Minibinder edits against glutathione peroxidase

This site on glutathione peroxidase poses a problem of mixed chemistry. It consists mostly of loops, where aromatic and aliphatic side chains lie among lysines, polar side chains and exposed backbone. A binder has to cover the greasy parts while compensating any polar group that it deprives of water. The candidate is a 66-residue minibinder with three helices. All structures and binding effects described here come from computation, with nothing measured in the laboratory.

Target sequence: MVFAYTMASQSKTSVHDFVVKDARGNDVDLSSYKGKVLLIVNVASQCGLTNSNYTELAKLYEKHKDQGLEILAFPCNQFGGQEPGTNEQIVEFACTRFKAEYPIFDKVDVNGNKAAPLYKFLKSCKGGLFGDSIKWNFSKFLVDKNGNVVDRYAPTTSPLSIEKDIKKLLDQD

Starting binder: QSEEELEKIMKKLKEIMAIELKKKGIDPDSEEFDKIFNVFYKLVREEGLKGEKEINKFYLDYLKDD

This is the structural model for those sequences.
């Protein structure tokens, strides 16, 4: 049936189609971010990459938040067990030490059967260096104003090195 | 001393990675291979991984596909 096939082909195709949990466990509909450029990052408090990434994320956010950049941070404990804290401890650490004024969500899995639906979607849209799995803390996905996943960056790609790509998307009407 | 030991471990793993990724169609002489290995190497250093056992475990996890 054309209608049945059309309905099946119109399943989730945008980041805006997802609902996630904030740090307090409340639902956040990502459609509320329509019109914003999103940098989606899995984060950890006890990683060798923690200080540099959080420092640069804060700089990037301060510079571009009023122009429509949003950073969506998802704590994840799957890499070296480097995010063991509660959501409250994680938020306190990031906000106090690194001026993280962007949203930090409920801790999630990003790989495996229990991976958050958002992360299963992100990985299906953009593969990594080889294969789809998230390889470590501080992997990044870039999402345009329409919710399309435009690019993906390895953990070792610094937040400030993404700024050119962010500005390009911010300049799109 | 510990820097020399790390370089020996990473040289061995680079050779192993070259063999494994060639099976997946990635040319060991390509920029694609260099990027994959360089990310792995940088992660080992940024995490401060020090023993061959610890680094080998990370290597296996790094190459695993979901």
């Amino acid at each position: 049936m054309v209608f049945a096939y059309t309905m099946a082909s119109q399943s989730k195709t945008s980041v805006h189609d997802f609902v996630v949990k904030d740090a307090r466990g409340n639902d956040v509909d990502l459609s509320s971010y329509k019109g914003k450029v999103l940098l989606i990052v899995n984060v950890a408090s006890q990683c060798g990459l923690t200080n540099s990434n959080y420092t640069e994320l804060a700089k990037l956010y301060e510079k571009h938040k009023d122009q429509g950049l949003e950073i969506l941070a998802f704590p994840c404990n799957q890499f070296g067990g480097q995010e063991p804290g509660t959501n409250e401890q994680i938020v306190e650490f990031a906000c106090t030490r690194f001026k993280a004024e962007y949203p930090i969500f409920d801790k999630v899995d990003v790989n495996g059967n229990k991976a958050a639906p958002l992360y299963k979607f992100l990985k299906s849209c953009k593969g990594g260096l080889f294969g789809d799995s998230i390889k470590w803390n501080f992997s990044k996905f870039l999402v345009d104003k329409n919710g399309n996943v435009v690019d993906r960056y390895a953990p070792t790609t610094s937040p400030l090195s993404i700024e050119k790509d962010i500005k390009k998307l911010l300049d799109q009407d | 001393q510990s820097e020399e030991e790390l370089e020996k471990i990473m040289k061995k793993l680079k050779e192993i990675m070259a063999i494994e990724l060639k099976k997946k169609g990635i040319d060991p002489d390509s920029e694609e291979f260099d990027k994959i290995f360089n990310v792995f190497y940088k992660l080992v250093r940024e995490e401060g991984l020090k023993g061959e056992k610890e680094i080998n475990k990370f290597y296996l996890d790094y190459l695993k596909d979901d």

Every edit is made to the binder, and each trial is compared with the working design, the best one so far.

Trial 1. Are Leu43Phe and Tyr62Arg likely to hurt the interaction? Leu43, in helix 2, rests against target Trp136 and Thr156. Tyr62, in helix 3, lies against target Lys135 and hydrogen-bonds to it through its own backbone.

Prediction: Yes, they likely hurt it, and the start remains the working design. The variant cannot be placed reliably, so its contacts are unknown. Crowding at position 43 or a positive charge near the target lysine could be responsible.

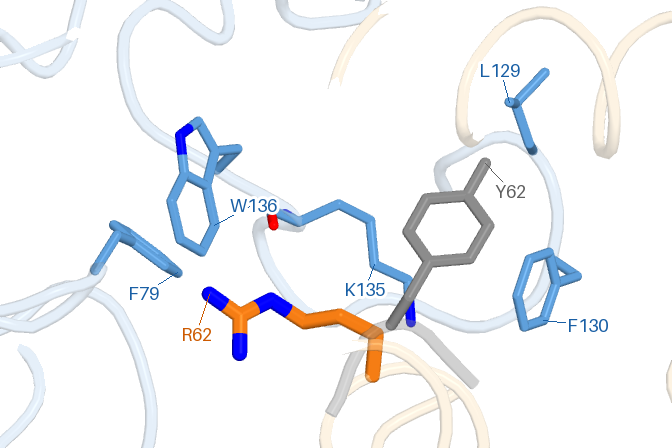
Tyr62Arg is overlaid on the earlier design's pose, with the old side chain gray, the new one orange and target residues, including Phe130, Lys135 and Trp136, blue. Dashes in these pictures mark polar contacts in a single prediction; only those that persist from model to model count as bonds in the text.

Trial 2. How would you characterise the impact of Lys35Ile and Tyr62Gln on the bound state? Lys35, in helix 2, grazes target Leu129, while Tyr62 engages target Lys135.

Prediction: The bound state is destabilised, and neither edit is kept. No dependable pose emerges. Losing the tyrosine ring may cost packing, though the two edits cannot be separated.

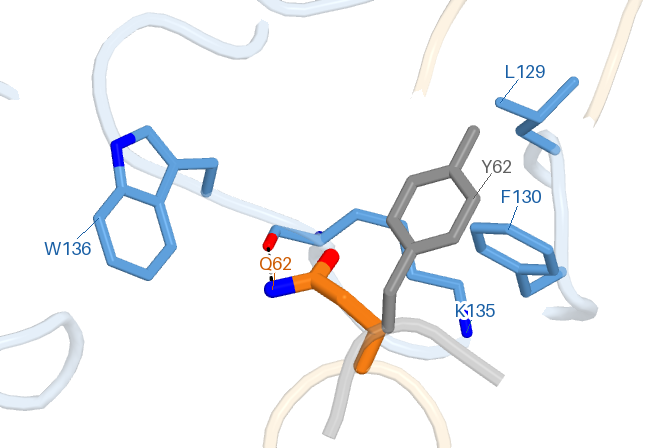
Tyr62Gln is shown with target Leu129, Phe130, Lys135 and Trp136.

Trial 3. If Glu46His and Tyr62Ile were the only differences from the working design, would binding remain the same? Glu46, in helix 2, leans on target Leu49, and Tyr62 on target Lys135.

Prediction: Yes, about the same, so the working design stands. His46 still meets target Leu49. Ile62 keeps the backbone hydrogen bond and nestles against target Phe130, Lys135 and Trp136, suggesting that a branched hydrocarbon can stand in for the ring, at least alongside His46.

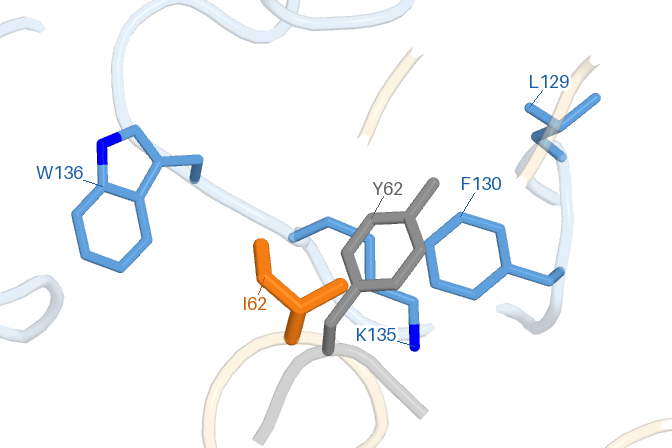
Tyr62Ile is shown with target Leu129, Phe130, Lys135 and Trp136.

Trial 4. Could you tell me whether Lys8Leu and Asp66Gln are likely to hurt the interaction? Lys8, in helix 1, has no steady target contact. Asp66, ending the binder's tail, touches target Asn111 and Ser133, hydrogen-bonds to the backbone of Gly112 and forms a salt bridge with Lys123.

Prediction: Yes, they likely hurt it, and both are dropped. The binder's placement is uncertain, but neutral glutamine cannot form a salt bridge, which may contribute.

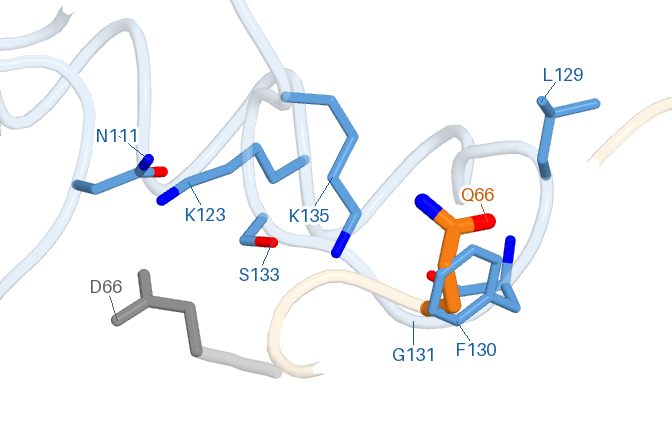
Asp66Gln is overlaid on the earlier pose near target Asn111, Lys123 and Ser133.

Trial 5. What do Val39Glu and Leu63Met do to the bound state? Val39, in helix 2, contacts target Leu129, and Leu63, in helix 3, only brushes target Phe130 and Lys135.

Prediction: The bound state is stabilised, and both edits enter the working design. Glu39 lies along target Leu129, Ala154 and Thr156, hydrogen-bonding to the threonine's side chain and backbone. Met63 settles against target Phe130. The longer reach of either side chain could explain the gain.

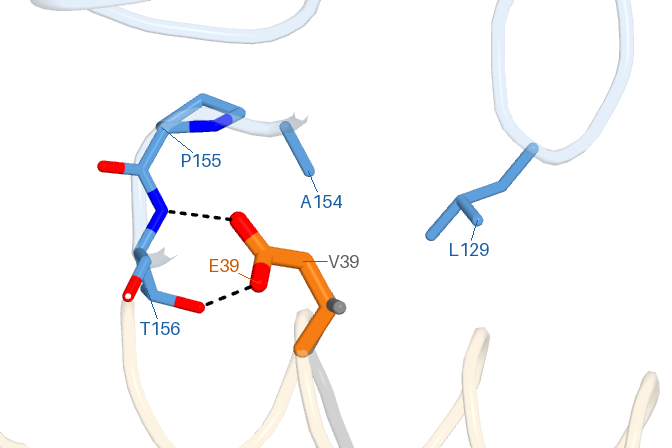
Val39Glu is shown with target Leu129, Ala154, Pro155 and Thr156.

Trial 6. With Glu39Ser and Lys42Leu as the only differences, would binding remain the same? Glu39 hydrogen-bonds to target Thr156, and Lys42, a turn further along helix 2, rests on the same threonine.

Prediction: No, it would decrease, so the working design is unchanged. Ser39 only skims target Leu129 and Thr156, and Leu42 scarcely reaches that threonine. Both replacements appear too short to hold this edge of the site.

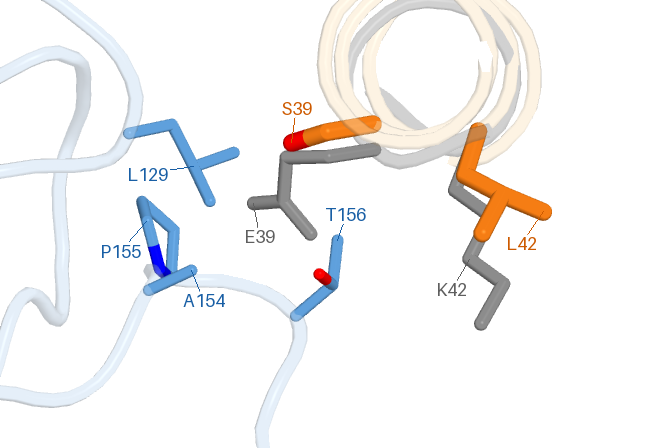
Glu39Ser and Lys42Leu are shown with target Leu129, Ala154 and Thr156.

Trial 7. Is Glu47Ala likely to hurt the interaction? Glu47, in helix 2, hydrogen-bonds to target Gln82, Trp136 and the backbone of Gly48, and also presses against the tryptophan.

Prediction: Yes, it likely hurts, and Glu47 stays. Ala47 still touches target Trp136 but makes no hydrogen bonds to the target. Elsewhere, binder Leu43 gains contact with target Pro155, while binder Glu39 loses its bond to the target Thr156 backbone. The carboxylate probably suits this cluster of hydrogen-bond donors.

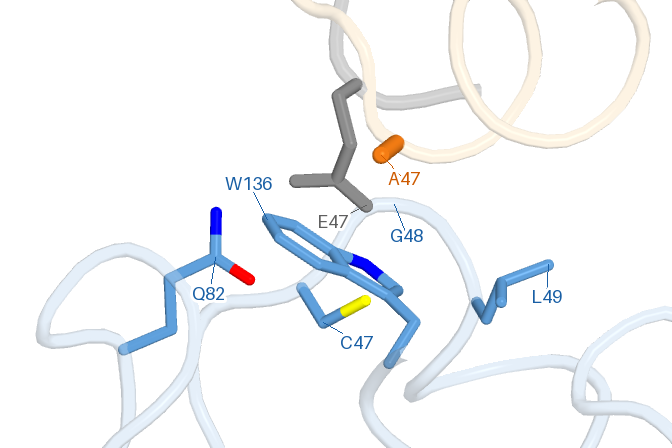
Glu47Ala is shown with target Gly48, Gln82 and Trp136.

Trial 8. How would you describe the effect of Leu43Phe and Met63Trp on the bound state? Leu43 sits against target Trp136 and Thr156, and Met63 against target Phe130.

Prediction: The bound state is greatly destabilised, and the pair is discarded. There is no trustworthy pose to inspect. The larger, rigid rings may not fit where aliphatic chains do.

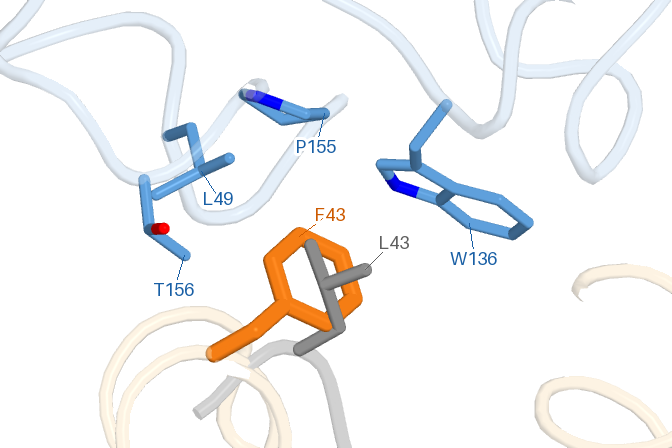
Leu43Phe is shown with target Leu49, Trp136, Pro155 and Thr156.

Trial 9. If only Glu39Leu and Glu46Asp were applied, would binding remain the same? Glu39 spans target Leu129, Ala154 and Thr156, hydrogen-bonding to the last, while Glu46 touches target Leu49.

Prediction: No, it would decrease, and both glutamates stay. Leu39 and Asp46 keep the same packing partners, but leucine cannot supply the hydrogen bonds. That loss is a plausible cause, although shortening residue 46 may also matter.

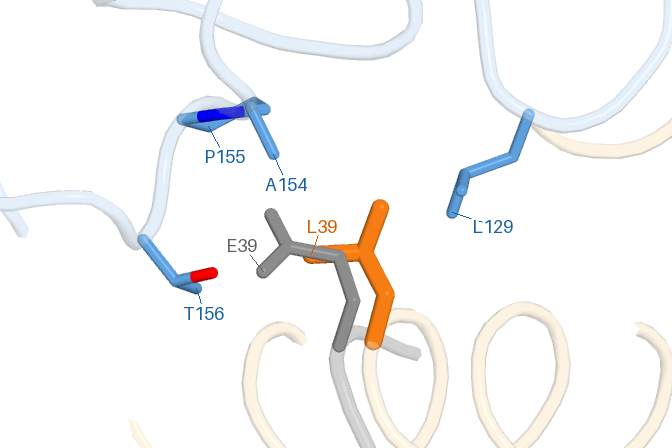
Glu39Leu is shown with target Leu129, Ala154, Pro155 and Thr156.

Trial 10. Would you expect Asp61Glu to hurt the interaction? Asp61, in helix 3, makes no lasting contact with the target.

Prediction: No, it should actually help, and the edit is carried forward. Glu61 reaches target Trp136. Since the charge is unchanged, the extra methylene group probably helps by bringing the side chain within range of the ring.

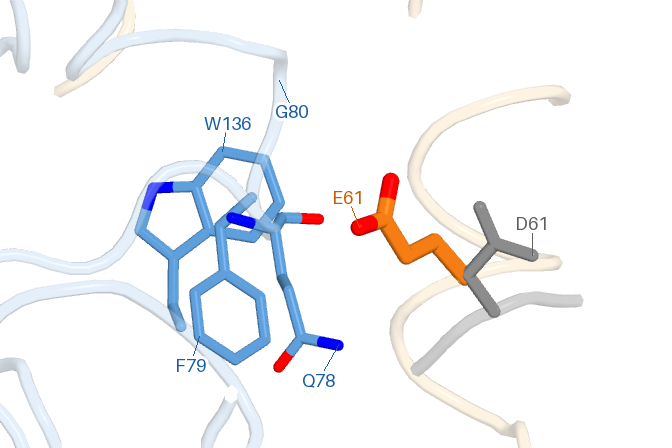
Asp61Glu is shown with target Gln78, Phe79, Gly80 and Trp136.

Trial 11. How does Tyr62Val affect the bound state? In the working design, Tyr62 covers target Phe130 and Lys135, and its backbone hydrogen-bonds to the lysine.

Prediction: The bound state is strongly destabilised, so Tyr62 stays. Val62 touches target Trp136 instead, and binder residues 62 and 64 lose their backbone bonds to target Lys135. Binder Glu61 gains a bond to the target Gly80 backbone. Valine, smaller than the isoleucine of trial 3, may be too short to keep this segment seated.

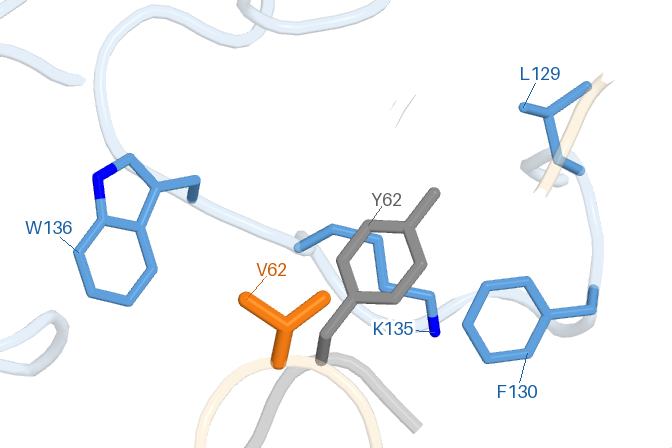
Tyr62Val is shown with target Leu129, Phe130, Lys135 and Trp136.

Trial 12. If Leu13Tyr and Glu46Ala were the only differences, would binding remain the same? Leu13, in helix 1, has no consistent target contact, and Glu46 lies against target Leu49.

Prediction: No, it would increase, and both edits join the working design. Tyr13 gains no steady contact and Ala46 still meets target Leu49, so the contacts do not explain the gain. Alanine may suit a greasy neighbour better than a charge does, or tyrosine may act through the binder's fold.

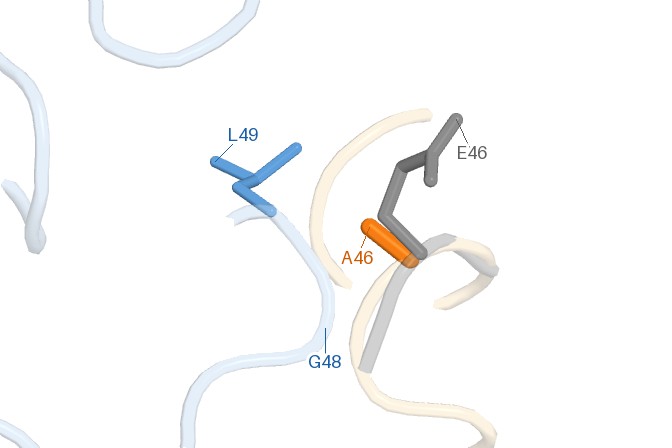
Glu46Ala is shown with target Gly48 and Leu49.

Trial 13. Are Ala46Glu and Met63Leu, which restore the starting residues, likely to hurt the interaction? Ala46 contacts target Leu49, and Met63 contacts target Phe130.

Prediction: Yes, they likely hurt it badly, and neither is kept. Glu46 and Leu63 retain those partners, leaving the size of the drop unexplained. The result agrees with trials 5 and 12, but none of the three isolates either position.

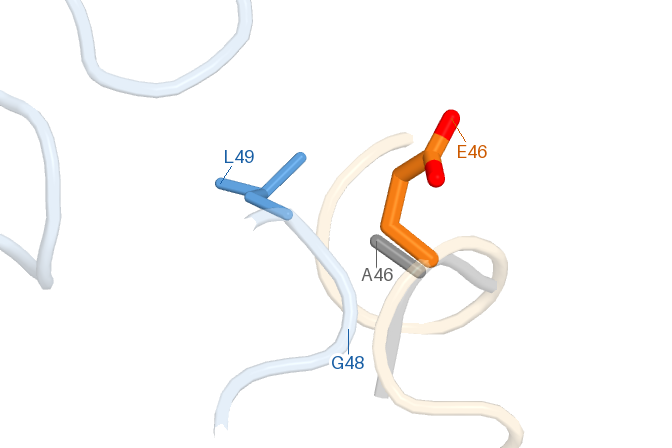
Ala46Glu is shown with target Gly48 and Leu49.

Trial 14. What is the impact of Glu39Ala on the bound state? Glu39 runs along target Leu129 and Ala154 to its hydrogen-bond partner, Thr156.

Prediction: The bound state is severely destabilised, and Glu39 is retained. Ala39 makes only glancing contact with target Leu129. This single edit isolates position 39, and the likely reason is that packing and hydrogen bonding vanish together.

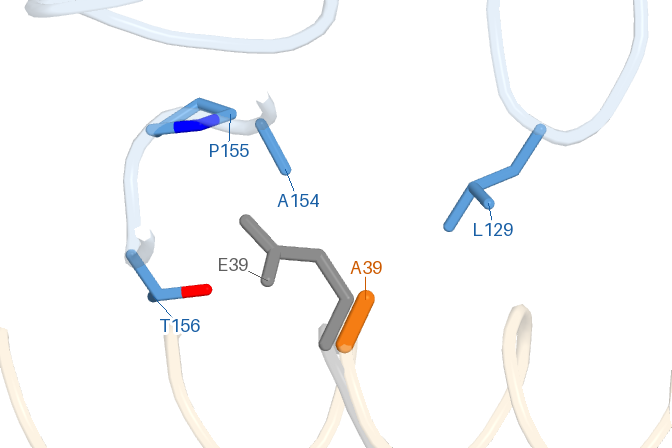
Glu39Ala is shown with target Leu129, Ala154, Pro155 and Thr156.

Trial 15. Would binding remain the same with just Tyr62Met and Lys64Asp? Tyr62 engages target Phe130 and Lys135, while Lys64, in the tail, hydrogen-bonds through its backbone to target Ser133 and Lys135.

Prediction: No, it would decrease, and the working design stands. Met62 keeps only target Phe130, and Asp64 hardly meets target Ser133 and Lys135. The loss of backbone bonds after side-chain edits suggests that the tail shifts.

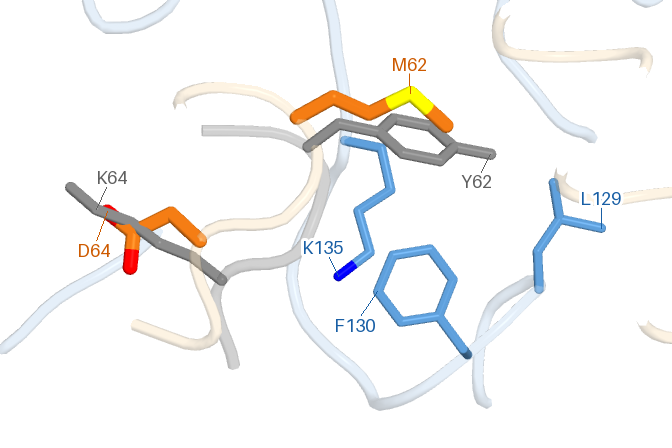
Tyr62Met and Lys64Asp are shown with target Leu129, Phe130 and Lys135.

Trial 16. Could you say whether Glu39Phe and Leu43His are likely to hurt the interaction? Glu39 hydrogen-bonds to target Thr156, and Leu43 touches both that threonine and target Trp136.

Prediction: Yes, they likely hurt it greatly, and both are dropped. No reliable bound arrangement is found. Phenylalanine lacks the glutamate's hydrogen-bonding groups and histidine brings polarity to a hydrophobic contact, so either could be at fault.

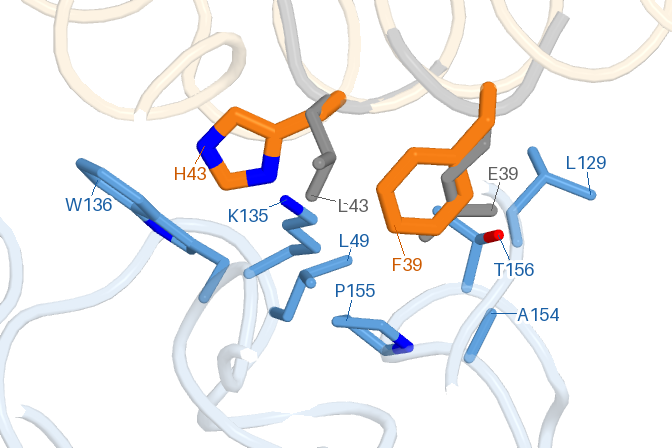
Glu39Phe and Leu43His are shown with target Leu129, Trp136 and Thr156.

Trial 17. How would you characterise the impact of Leu43Arg and Phe58His on the bound state? Leu43, from helix 2, and Phe58, from helix 3, both bear on target Trp136.

Prediction: The bound state is heavily destabilised, and the edits are set aside. The pose is too uncertain to read, but a charged chain and a polar ring probably make poor cover for the tryptophan.

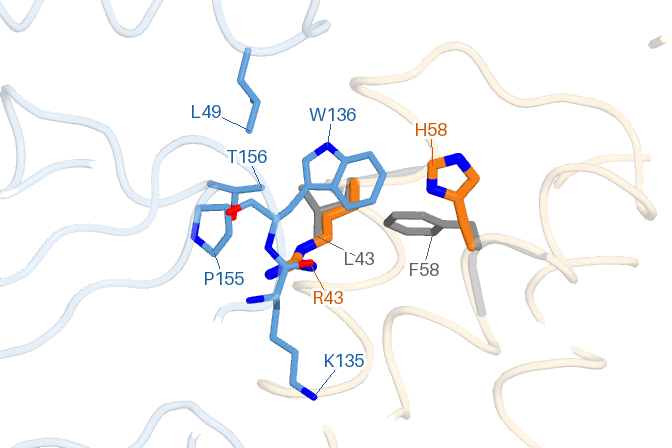
Leu43Arg and Phe58His are overlaid on the earlier pose near target Lys135, Trp136 and Thr156.

The best design overall comes from trial 12. It carries Leu13Tyr, Val39Glu, Glu46Ala, Asp61Glu and Leu63Met, has a confidently modelled interface, and is predicted to bind far better than the start.

Final binder: QSEEELEKIMKKYKEIMAIELKKKGIDPDSEEFDKIFNEFYKLVRAEGLKGEKEINKFYLEYMKDD

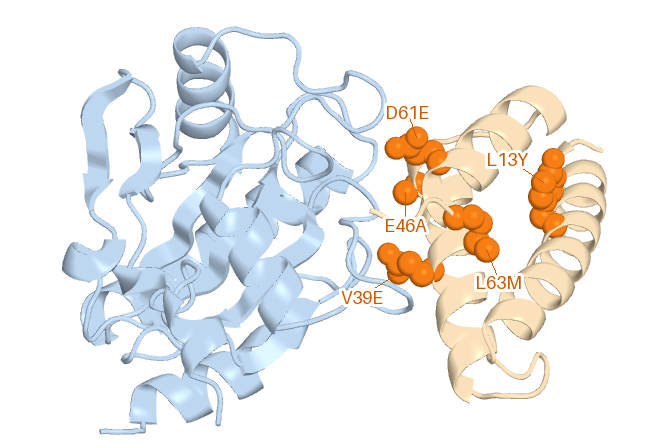
The whole final complex shows the target in pale blue, the binder in pale orange and side chains that differ from the start as orange spheres.

The predictions favor a hydrophobic centre flanked by polar anchors. Binder Glu39 bonds to target Thr156, and binder Glu47 to target Gly48, Gln82 and Trp136, with single edits supporting each glutamate. Binder Leu43 and Phe58 cover target Trp136. Every variant with an aromatic or charged residue at 43 fares worse, though each carries a second edit.

On helix 3, the predictions favor a side chain at 62 that reaches both target Phe130 and Lys135, as tyrosine and isoleucine do. Glutamate is preferred to aspartate at 61, although its contact with target Trp136 is not a steady feature of the final interface. Binder Met63 against target Phe130, binder Ala46 beside target Leu49 and binder Asp66 paired with target Lys123 are also favored, on the evidence of paired edits only. The changes that the predictions warn against are trimming the anchoring glutamates, shrinking residue 62 to valine, making the hydrophobic cover of target Trp136 polar, and loosening the tail's backbone bonds to target Ser133 and Lys135.